# Substitutions in a minibinder against a BolA-like protein

The target is a BolA-like protein from Opisthokonta.

Target sequence: MDALTADYLHKVIAERLEANLVQVQDMSGGCGLAFAVIIVSPIFQGKNKLMRHRLVNNALKQEMNSIHAFTQKVFTPEEWELQKVNYEN

Starting binder: QSEAEIAKEWIEQQAIELLEEIEEAGEDVEPEEIFDYFEPIIDDYFKRIGDPELAKELKEKVKKIIKEFVEKRKNQ

Here is the predicted structure of the unmutated complex.
């Protein structure tokens, strides 16, 4: 398994989860061991929070073998419009 | 801080955050479904690092977190 990067995770999350917006932060100082992500995707429509977390973990099952800590916040595009002010830099 | 302690703290925080998200959304999710989400995550991680006894300990902690959260909601 190659070391995971934020750029790689961004790409695979965007592709596998059909995301409109992806934010990935490496929380391990660039070591690829811990990530915090925000995922905005229409595929979350009609799914409760637990279903969404399962969907993400299933989509990233192989990558999870290399990650020690993975924090996720997941939104539909409609939910994101209400929440984005809380995550603006 | 050890790798195992970092993972333990992360999983505990994830349980709290997921429960808070469920409450904010007004969703009715069975406690067993929440635990079933965390169980394989805990088992897979601590199997990789060779510490299944910590996995057992952490699973009991997650059950306690879920139980306390459910009891808090019943008192409202």
């Amino acid at each position: 398994m190659d070391a995971l990067t934020a750029d790689y995770l961004h790409k695979v999350i965007a592709e596998r989860l059909e995301a409109n917006l992806v934010q990935v932060q490496d929380m391990s100082g660039g070591c690829g061991l811990a990530f915090a992500v925000i995922i905005v995707s229409p595929i979350f429509q009609g799914k409760n929070k637990l279903m969404r977390h399962r969907l993400v973990n299933n989509a990233l099952k192989q990558e999870m073998n290399s990650i020690h800590a993975f924090t996720q916040k997941v939104f539909t595009p409609e939910e994101w419009e209400l929440q984005k002010v809380n995550y603006e830099n | 801080q050890s790798e195992a302690e970092i993972a333990k703290e992360w999983i505990e925080q994830q349980a709290i955050e997921l429960l808070e998200e469920i409450e904010e959304a007004g969703e009715d999710v069975e406690p067993e479904e929440i635990f079933d989400y965390f169980e394989p995550i805990i088992d897979d991680y601590f199997k990789r690092i060779g510490d299944p006894e910590l996995a057992k300990e952490l699973k009991e902690k997650v059950k306690k977190i879920i139980k306390e959260f459910v009891e808090k909601r019943k008192n409202q």

All structures and binding outcomes here come from computation rather than measurement.

## Trial 1: tryptophan 10 to glycine, glutamate 21 to aspartate

Consider this pair in the binder's first helix, which is predicted to improve binding. Trp10 lies against target Ala69 and Phe70, hydrogen-bonding to the latter's backbone, whereas Gly10 only grazes Ala69. Asp21 keeps its contacts with target Lys49 and His53 but loses the salt bridge to Lys73.

Elsewhere, binder Glu17 and Ala25 gain contacts, and Tyr37 gains a hydrogen bond to the target's His53 backbone. Smaller side chains may let the helix settle differently, though neither substitution can be credited alone. Both are carried forward.

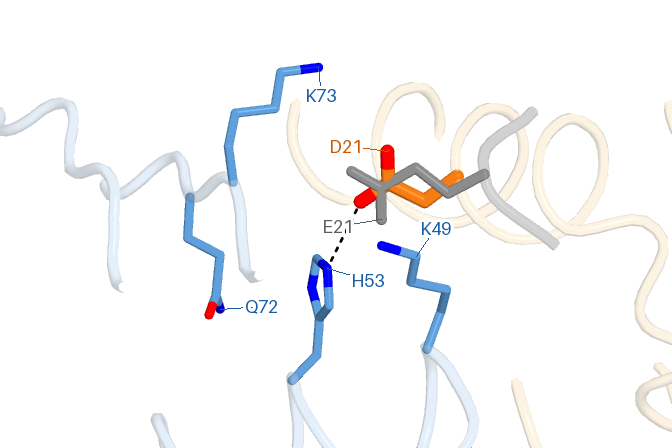
Glutamate 21 to aspartate, with the old side chain gray, the new one orange, and target Lys49, His53, Gln72 and Lys73 blue. Only one of the repeated predictions is pictured each time, with dashes for its possible hydrogen bonds; the text follows the consensus of the predictions, so the two can differ.

## Trial 2: glutamate 17 to aspartate, tyrosine 37 to phenylalanine

These substitutions leave predicted binding about the same as in the best design so far. Asp17 still touches target Thr71, adding a hydrogen bond to the Gln72 backbone and a salt bridge to Lys73. In the binder's second helix, Phe37 preserves the packing against target Leu50, His53, Arg54 and Asn57 but lacks tyrosine's hydrogen bond. Gains and losses may cancel, and neither substitution is kept.

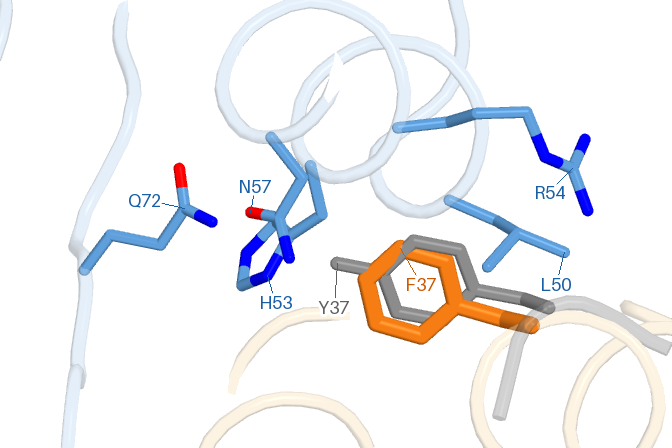
Tyrosine 37 to phenylalanine, with target Leu50, His53, Arg54 and Asn57.

## Trial 3: glutamate 17 to glutamine, leucine 18 to tyrosine

This variant is predicted to bind far worse than the best design so far. Gln17 touches target Thr71 as glutamate does. Leu18 nestles against Lys49, Leu50 and His53 on a target helix, but Tyr18 misses Lys49. Binder Val29 and Tyr37 also lose interactions with that helix, suggesting that the ring is too bulky here.

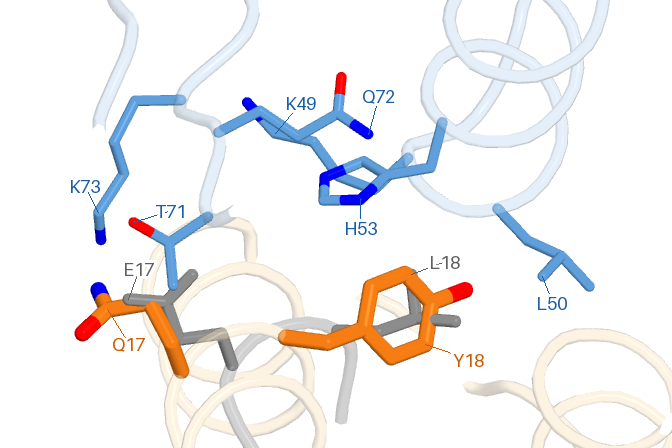
Leucine 18 to tyrosine and glutamate 17 to glutamine, with target Lys49, Leu50, His53 and Thr71 to Lys73.

## Trial 4: isoleucine 6 to methionine, tyrosine 37 to phenylalanine

By the model's reckoning, this variant binds about as well as the best design so far. Like Ile6, Met6 only skims target His68, though it also brushes Leu33. Phe37 again retains the packing without the hydrogen bond, so the ring seems more important than the hydroxyl. Neither substitution is kept.

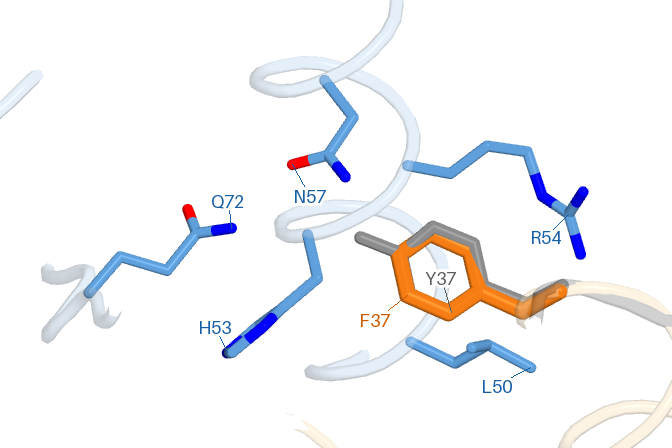
Tyrosine 37 to phenylalanine, beside target Leu50, His53, Arg54 and Asn57.

## Trial 5: isoleucine 22 to valine, tyrosine 37 to isoleucine

The computed verdict on this pair is unfavorable. Binder position 22 is marginal to target Lys49 with either residue. Ile37 holds on to target Leu50 but gives up His53, Arg54 and Asn57. A short, branched side chain probably cannot cover the helix surface that a flat ring spans.

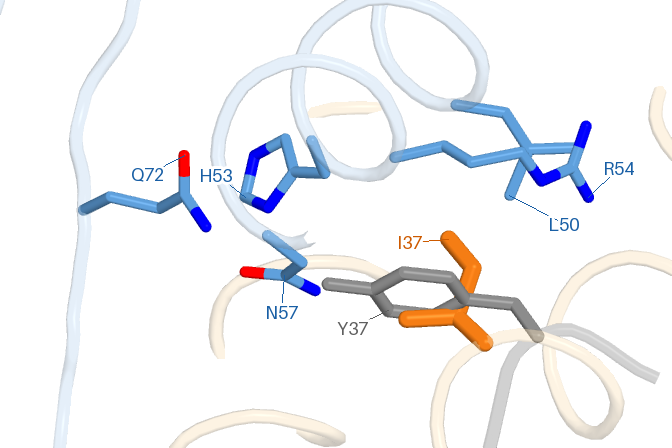
Tyrosine 37 to isoleucine, with target Leu50, His53, Arg54 and Asn57.

## Trial 6: glutamate 17 to asparagine, lysine 64 to arginine

Consider these substitutions, which together improve predicted binding. Asn17 keeps the contact with target Thr71 and adds a hydrogen bond to the Gln72 backbone, a natural partner for a short amide. Binder Asp21 and Glu24 gain salt bridges to target Lys49 and Lys73, respectively. Position 64, in the binder's third helix, has no lasting target contact before or after, making Asn17 the likelier contributor. Both are carried forward.

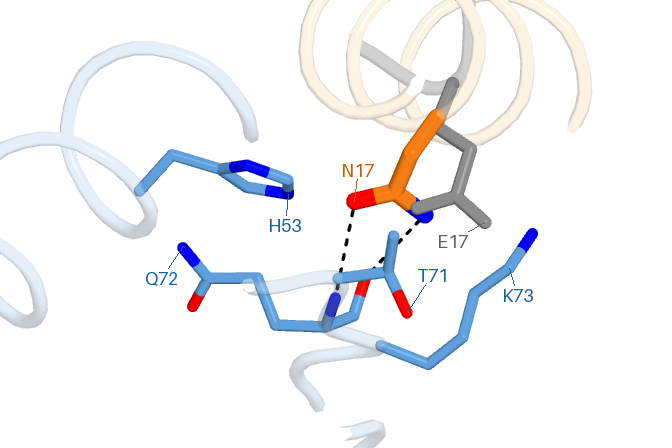
Glutamate 17 to asparagine, with target His53, Thr71, Gln72 and Lys73.

## Trial 7: glycine 10 to glutamate, leucine 18 to serine

These substitutions make the binder far weaker in the prediction. Glu10 improves on glycine's faint contacts, hydrogen-bonding to target His68 and resting on Ala69. Leu18 sits against target Leu50 and His53, whereas Ser18 scarcely reaches His53. Binder Asn17 also loses its hydrogen bond. Lost hydrophobic packing is a plausible cause, although added bulk at position 10 may contribute.

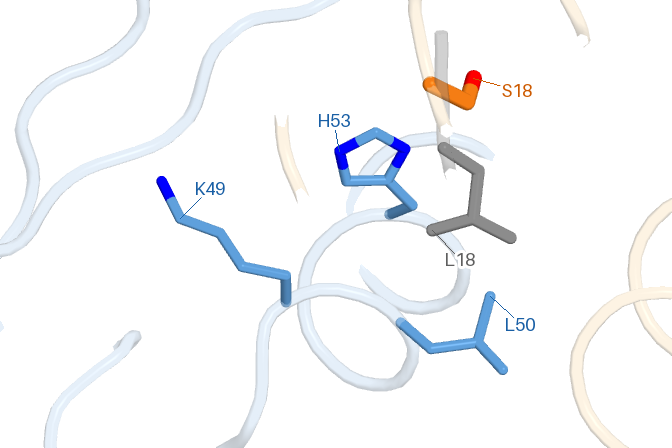
Leucine 18 to serine, with target Lys49, Leu50 and His53.

## Trial 8: glutamate 33 to aspartate, tyrosine 45 to lysine

This variant is predicted to bind better than the best design so far. Both substitutions lie in the binder's second helix, where position 33 remains at the fringe of target Leu50 and Arg54. Tyr45 only brushes target His68, but Lys45 hydrogen-bonds to the backbone of target Met64 and Ile67. Its long, positively charged side chain suits carbonyl oxygens exposed where a helix turns into a loop, which probably explains the gain. Both are carried forward.

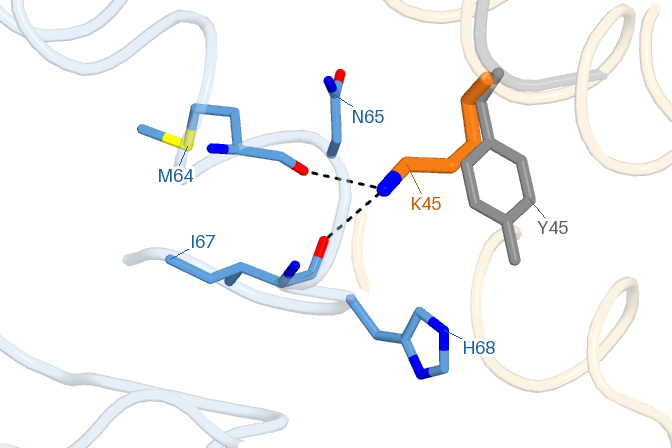
Tyrosine 45 to lysine, with target Met64, Asn65, Ile67 and His68.

## Trial 9: aspartate 44 to lysine, glutamate 68 to aspartate

By the model's reckoning, this variant roughly matches the best design so far. Lys44 trades a slight contact with target Lys61 for a hydrogen bond to Asn65, while binder position 68 makes no persistent contact either way. The new bond may add little because water competes for exposed polar groups. Neither substitution is kept.

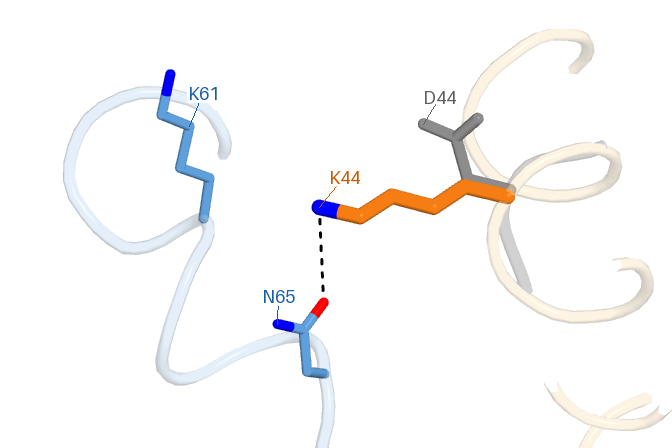
Aspartate 44 to lysine, with target Lys61 and Asn65.

## Trial 10: glutamine 14 to valine, lysine 45 to asparagine

The predicted effect on binding is unfavorable. In the binder's first helix, Val14 keeps the packing on target Phe70 and adds Ala69, but cannot form glutamine's hydrogen bond to the Phe70 backbone. Asn45, apparently too short, loses both of lysine's backbone bonds and just grazes target Ile67. Either loss could matter.

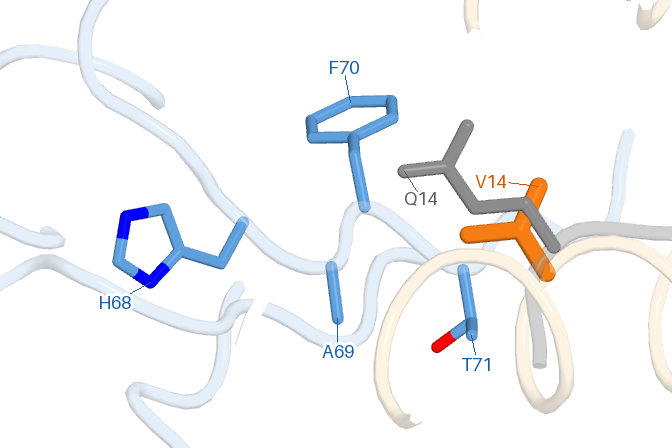
Glutamine 14 to valine, with target His68, Ala69, Phe70 and Thr71.

## Trial 11: aspartate 44 to lysine, arginine 48 to isoleucine

Consider this pair, which leaves modelled binding about where it is. Lys44 again hydrogen-bonds to target Asn65, and binder Ile48 leans on that residue as Arg48 does. This contact therefore seems not to need arginine's charge. Neither substitution is kept.

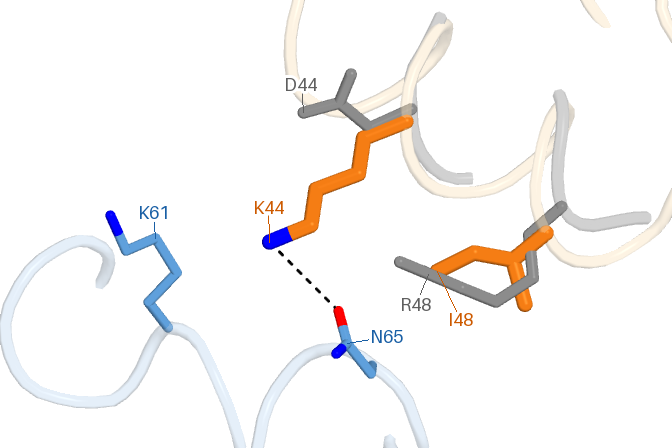
Arginine 48 to isoleucine and aspartate 44 to lysine, with target Lys61 and Asn65.

## Trial 12: asparagine 17 to leucine, lysine 45 to tyrosine

Together these substitutions are expected to make binding far worse. Leu17 retains target Thr71 but loses Gln72, including the backbone hydrogen bond. Tyr45 rests on target His68 and gives up the bonds to Met64 and Ile67. Packing appears to be a poor replacement for backbone bonding, though the two effects cannot be separated.

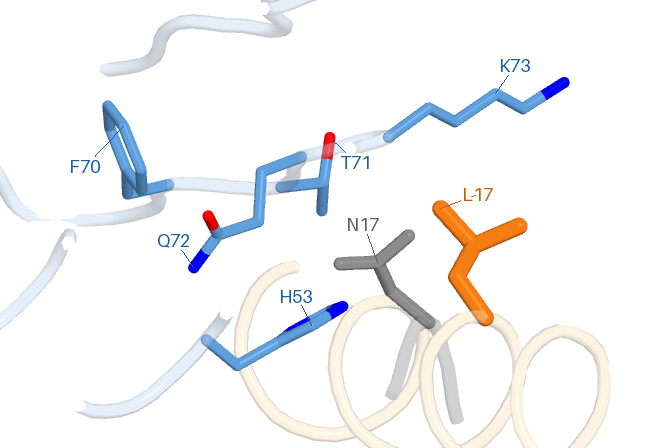
Asparagine 17 to leucine, with target His53 and Phe70 to Lys73.

## Trial 13: glycine 10 to alanine, asparagine 17 to glutamate

This variant is a weaker predicted binder than the best design so far. Ala10 contacts target Ala69 more firmly than glycine does, and Glu17 retains asparagine's contacts, including the bond to the target's Gln72 backbone. Binder Gln14 loses its packing on target Phe70, while Asp21 exchanges packing on target Lys73 for a salt bridge. The larger side chains may shift the helix, but the contacts do not clearly explain the decline.

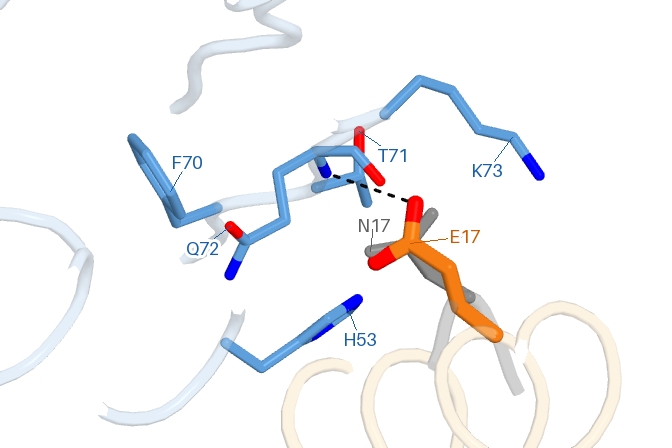
Asparagine 17 to glutamate, with target His53 and Phe70 to Lys73.

## Trial 14: isoleucine 6 to arginine, leucine 18 to alanine

By the model's reckoning, this variant binds more weakly than the best design so far. Arg6 lies against target His68 just as Ile6 now does. Ala18 loses target Leu50 and hardly reaches His53. Alongside the serine and tyrosine variants, this suggests that position 18 needs a hydrophobic side chain of about leucine's size.

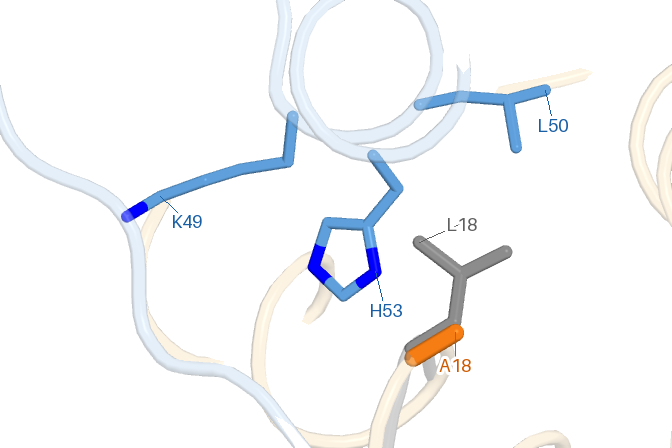
Leucine 18 to alanine, with target Lys49, Leu50 and His53.

## Trial 15: isoleucine 6 to phenylalanine, glutamine 14 to methionine

The computed verdict on this pair is neutral. Phe6 keeps target His68 and adds Leu33. Met14 lies against target Ala69 and Phe70 without glutamine's hydrogen bond. Unless the added packing compensates, that bond seems dispensable, which points toward the loss of binder Lys45 as the problem in trial 10. Neither substitution is kept.

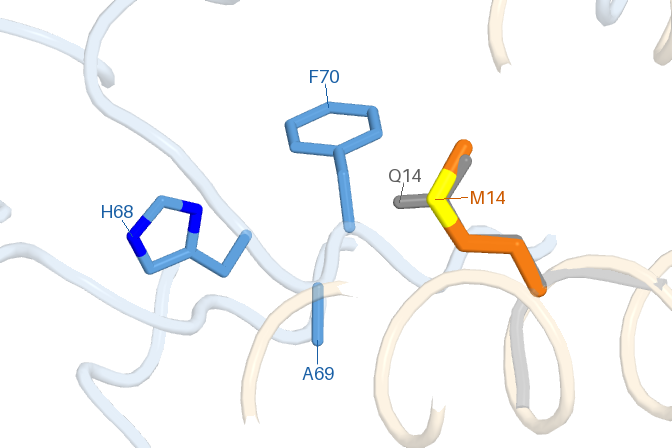
Glutamine 14 to methionine, with target His68, Ala69 and Phe70.

## Trial 16: tyrosine 37 to asparagine, arginine 48 to asparagine

Consider these substitutions, which are predicted to weaken binding. Asn37 retains only target Leu50 from the ring's broad footprint, and binder Asn48 no longer holds target Asn65. Binder Gln14 also loses its interactions with target Phe70. The resemblance to the Ile37 variant implicates the missing ring, although position 48 may share responsibility.

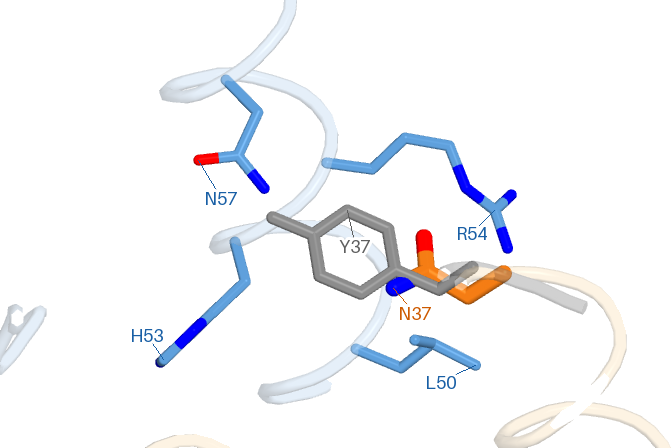
Tyrosine 37 to asparagine, with target Leu50, His53, Arg54 and Asn57.

## Trial 17: valine 29 to glycine, aspartate 33 to glutamate

This pair makes little difference to predicted binding. Gly29, in the loop after the binder's first helix, loses valine's contact with target Leu50, while position 33 stays marginal to Leu50 and Arg54. Both positions appear tolerant, supporting Lys45 as the source of the gain in trial 8. Neither substitution is kept.

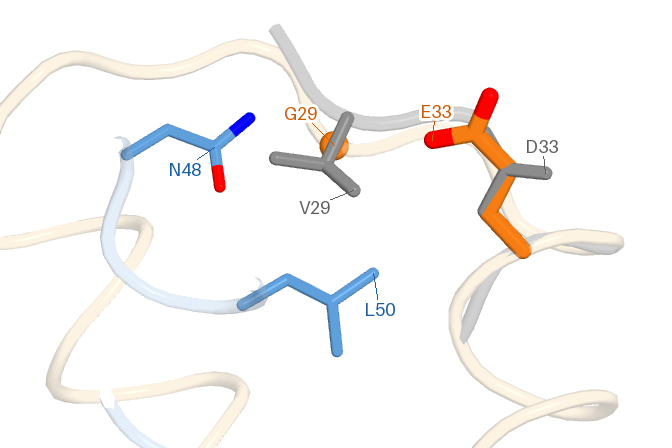
Aspartate 33 to glutamate and valine 29 to glycine, with target Asn48 and Leu50.

## The final design and what the target wants

The best design overall comes from trial 8 and carries Gly10, Asn17, Asp21, Asp33, Lys45 and Arg64. It is predicted to bind far better than the starting binder, with a confidently modelled interface.

Final binder: QSEAEIAKEGIEQQAINLLEDIEEAGEDVEPEDIFDYFEPIIDDKFKRIGDPELAKELKEKVKRIIKEFVEKRKNQ

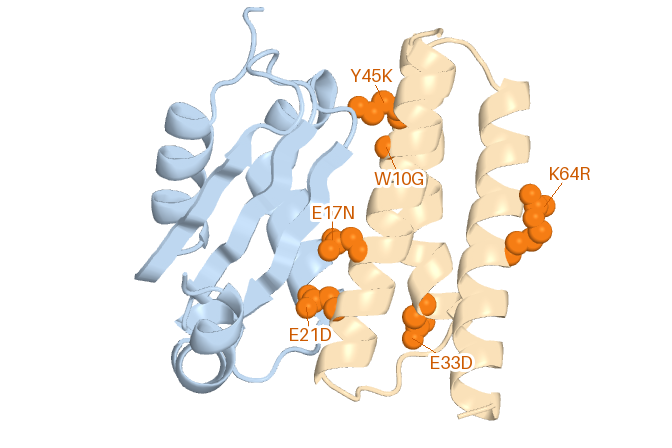
The final complex, with the target pale blue, the binder pale orange and side chains that differ from the start as orange spheres.

The predictions favor covering the target helix around Leu50 and His53 with leucine at binder position 18 and an aromatic ring, tyrosine or phenylalanine, at 37. They also favor polar side chains that reach target backbone: Asn17 for Gln72, and Lys45 for Met64 and Ile67. Binder Asp21 and Glu24 complement target Lys49 and Lys73, while Glu27 hydrogen-bonds to the Lys49 backbone, though positions 24 and 27 are untested. Binder positions 6, 14, 29, 33, 44 and 48 each tolerate some change.

Because every trial pairs two substitutions, these preferences remain inferences. The predictions argue against shrinking or enlarging binder Leu18, removing the ring at 37, replacing Lys45 with asparagine or tyrosine and, more tentatively, putting leucine at 17 or adding bulk at Gly10.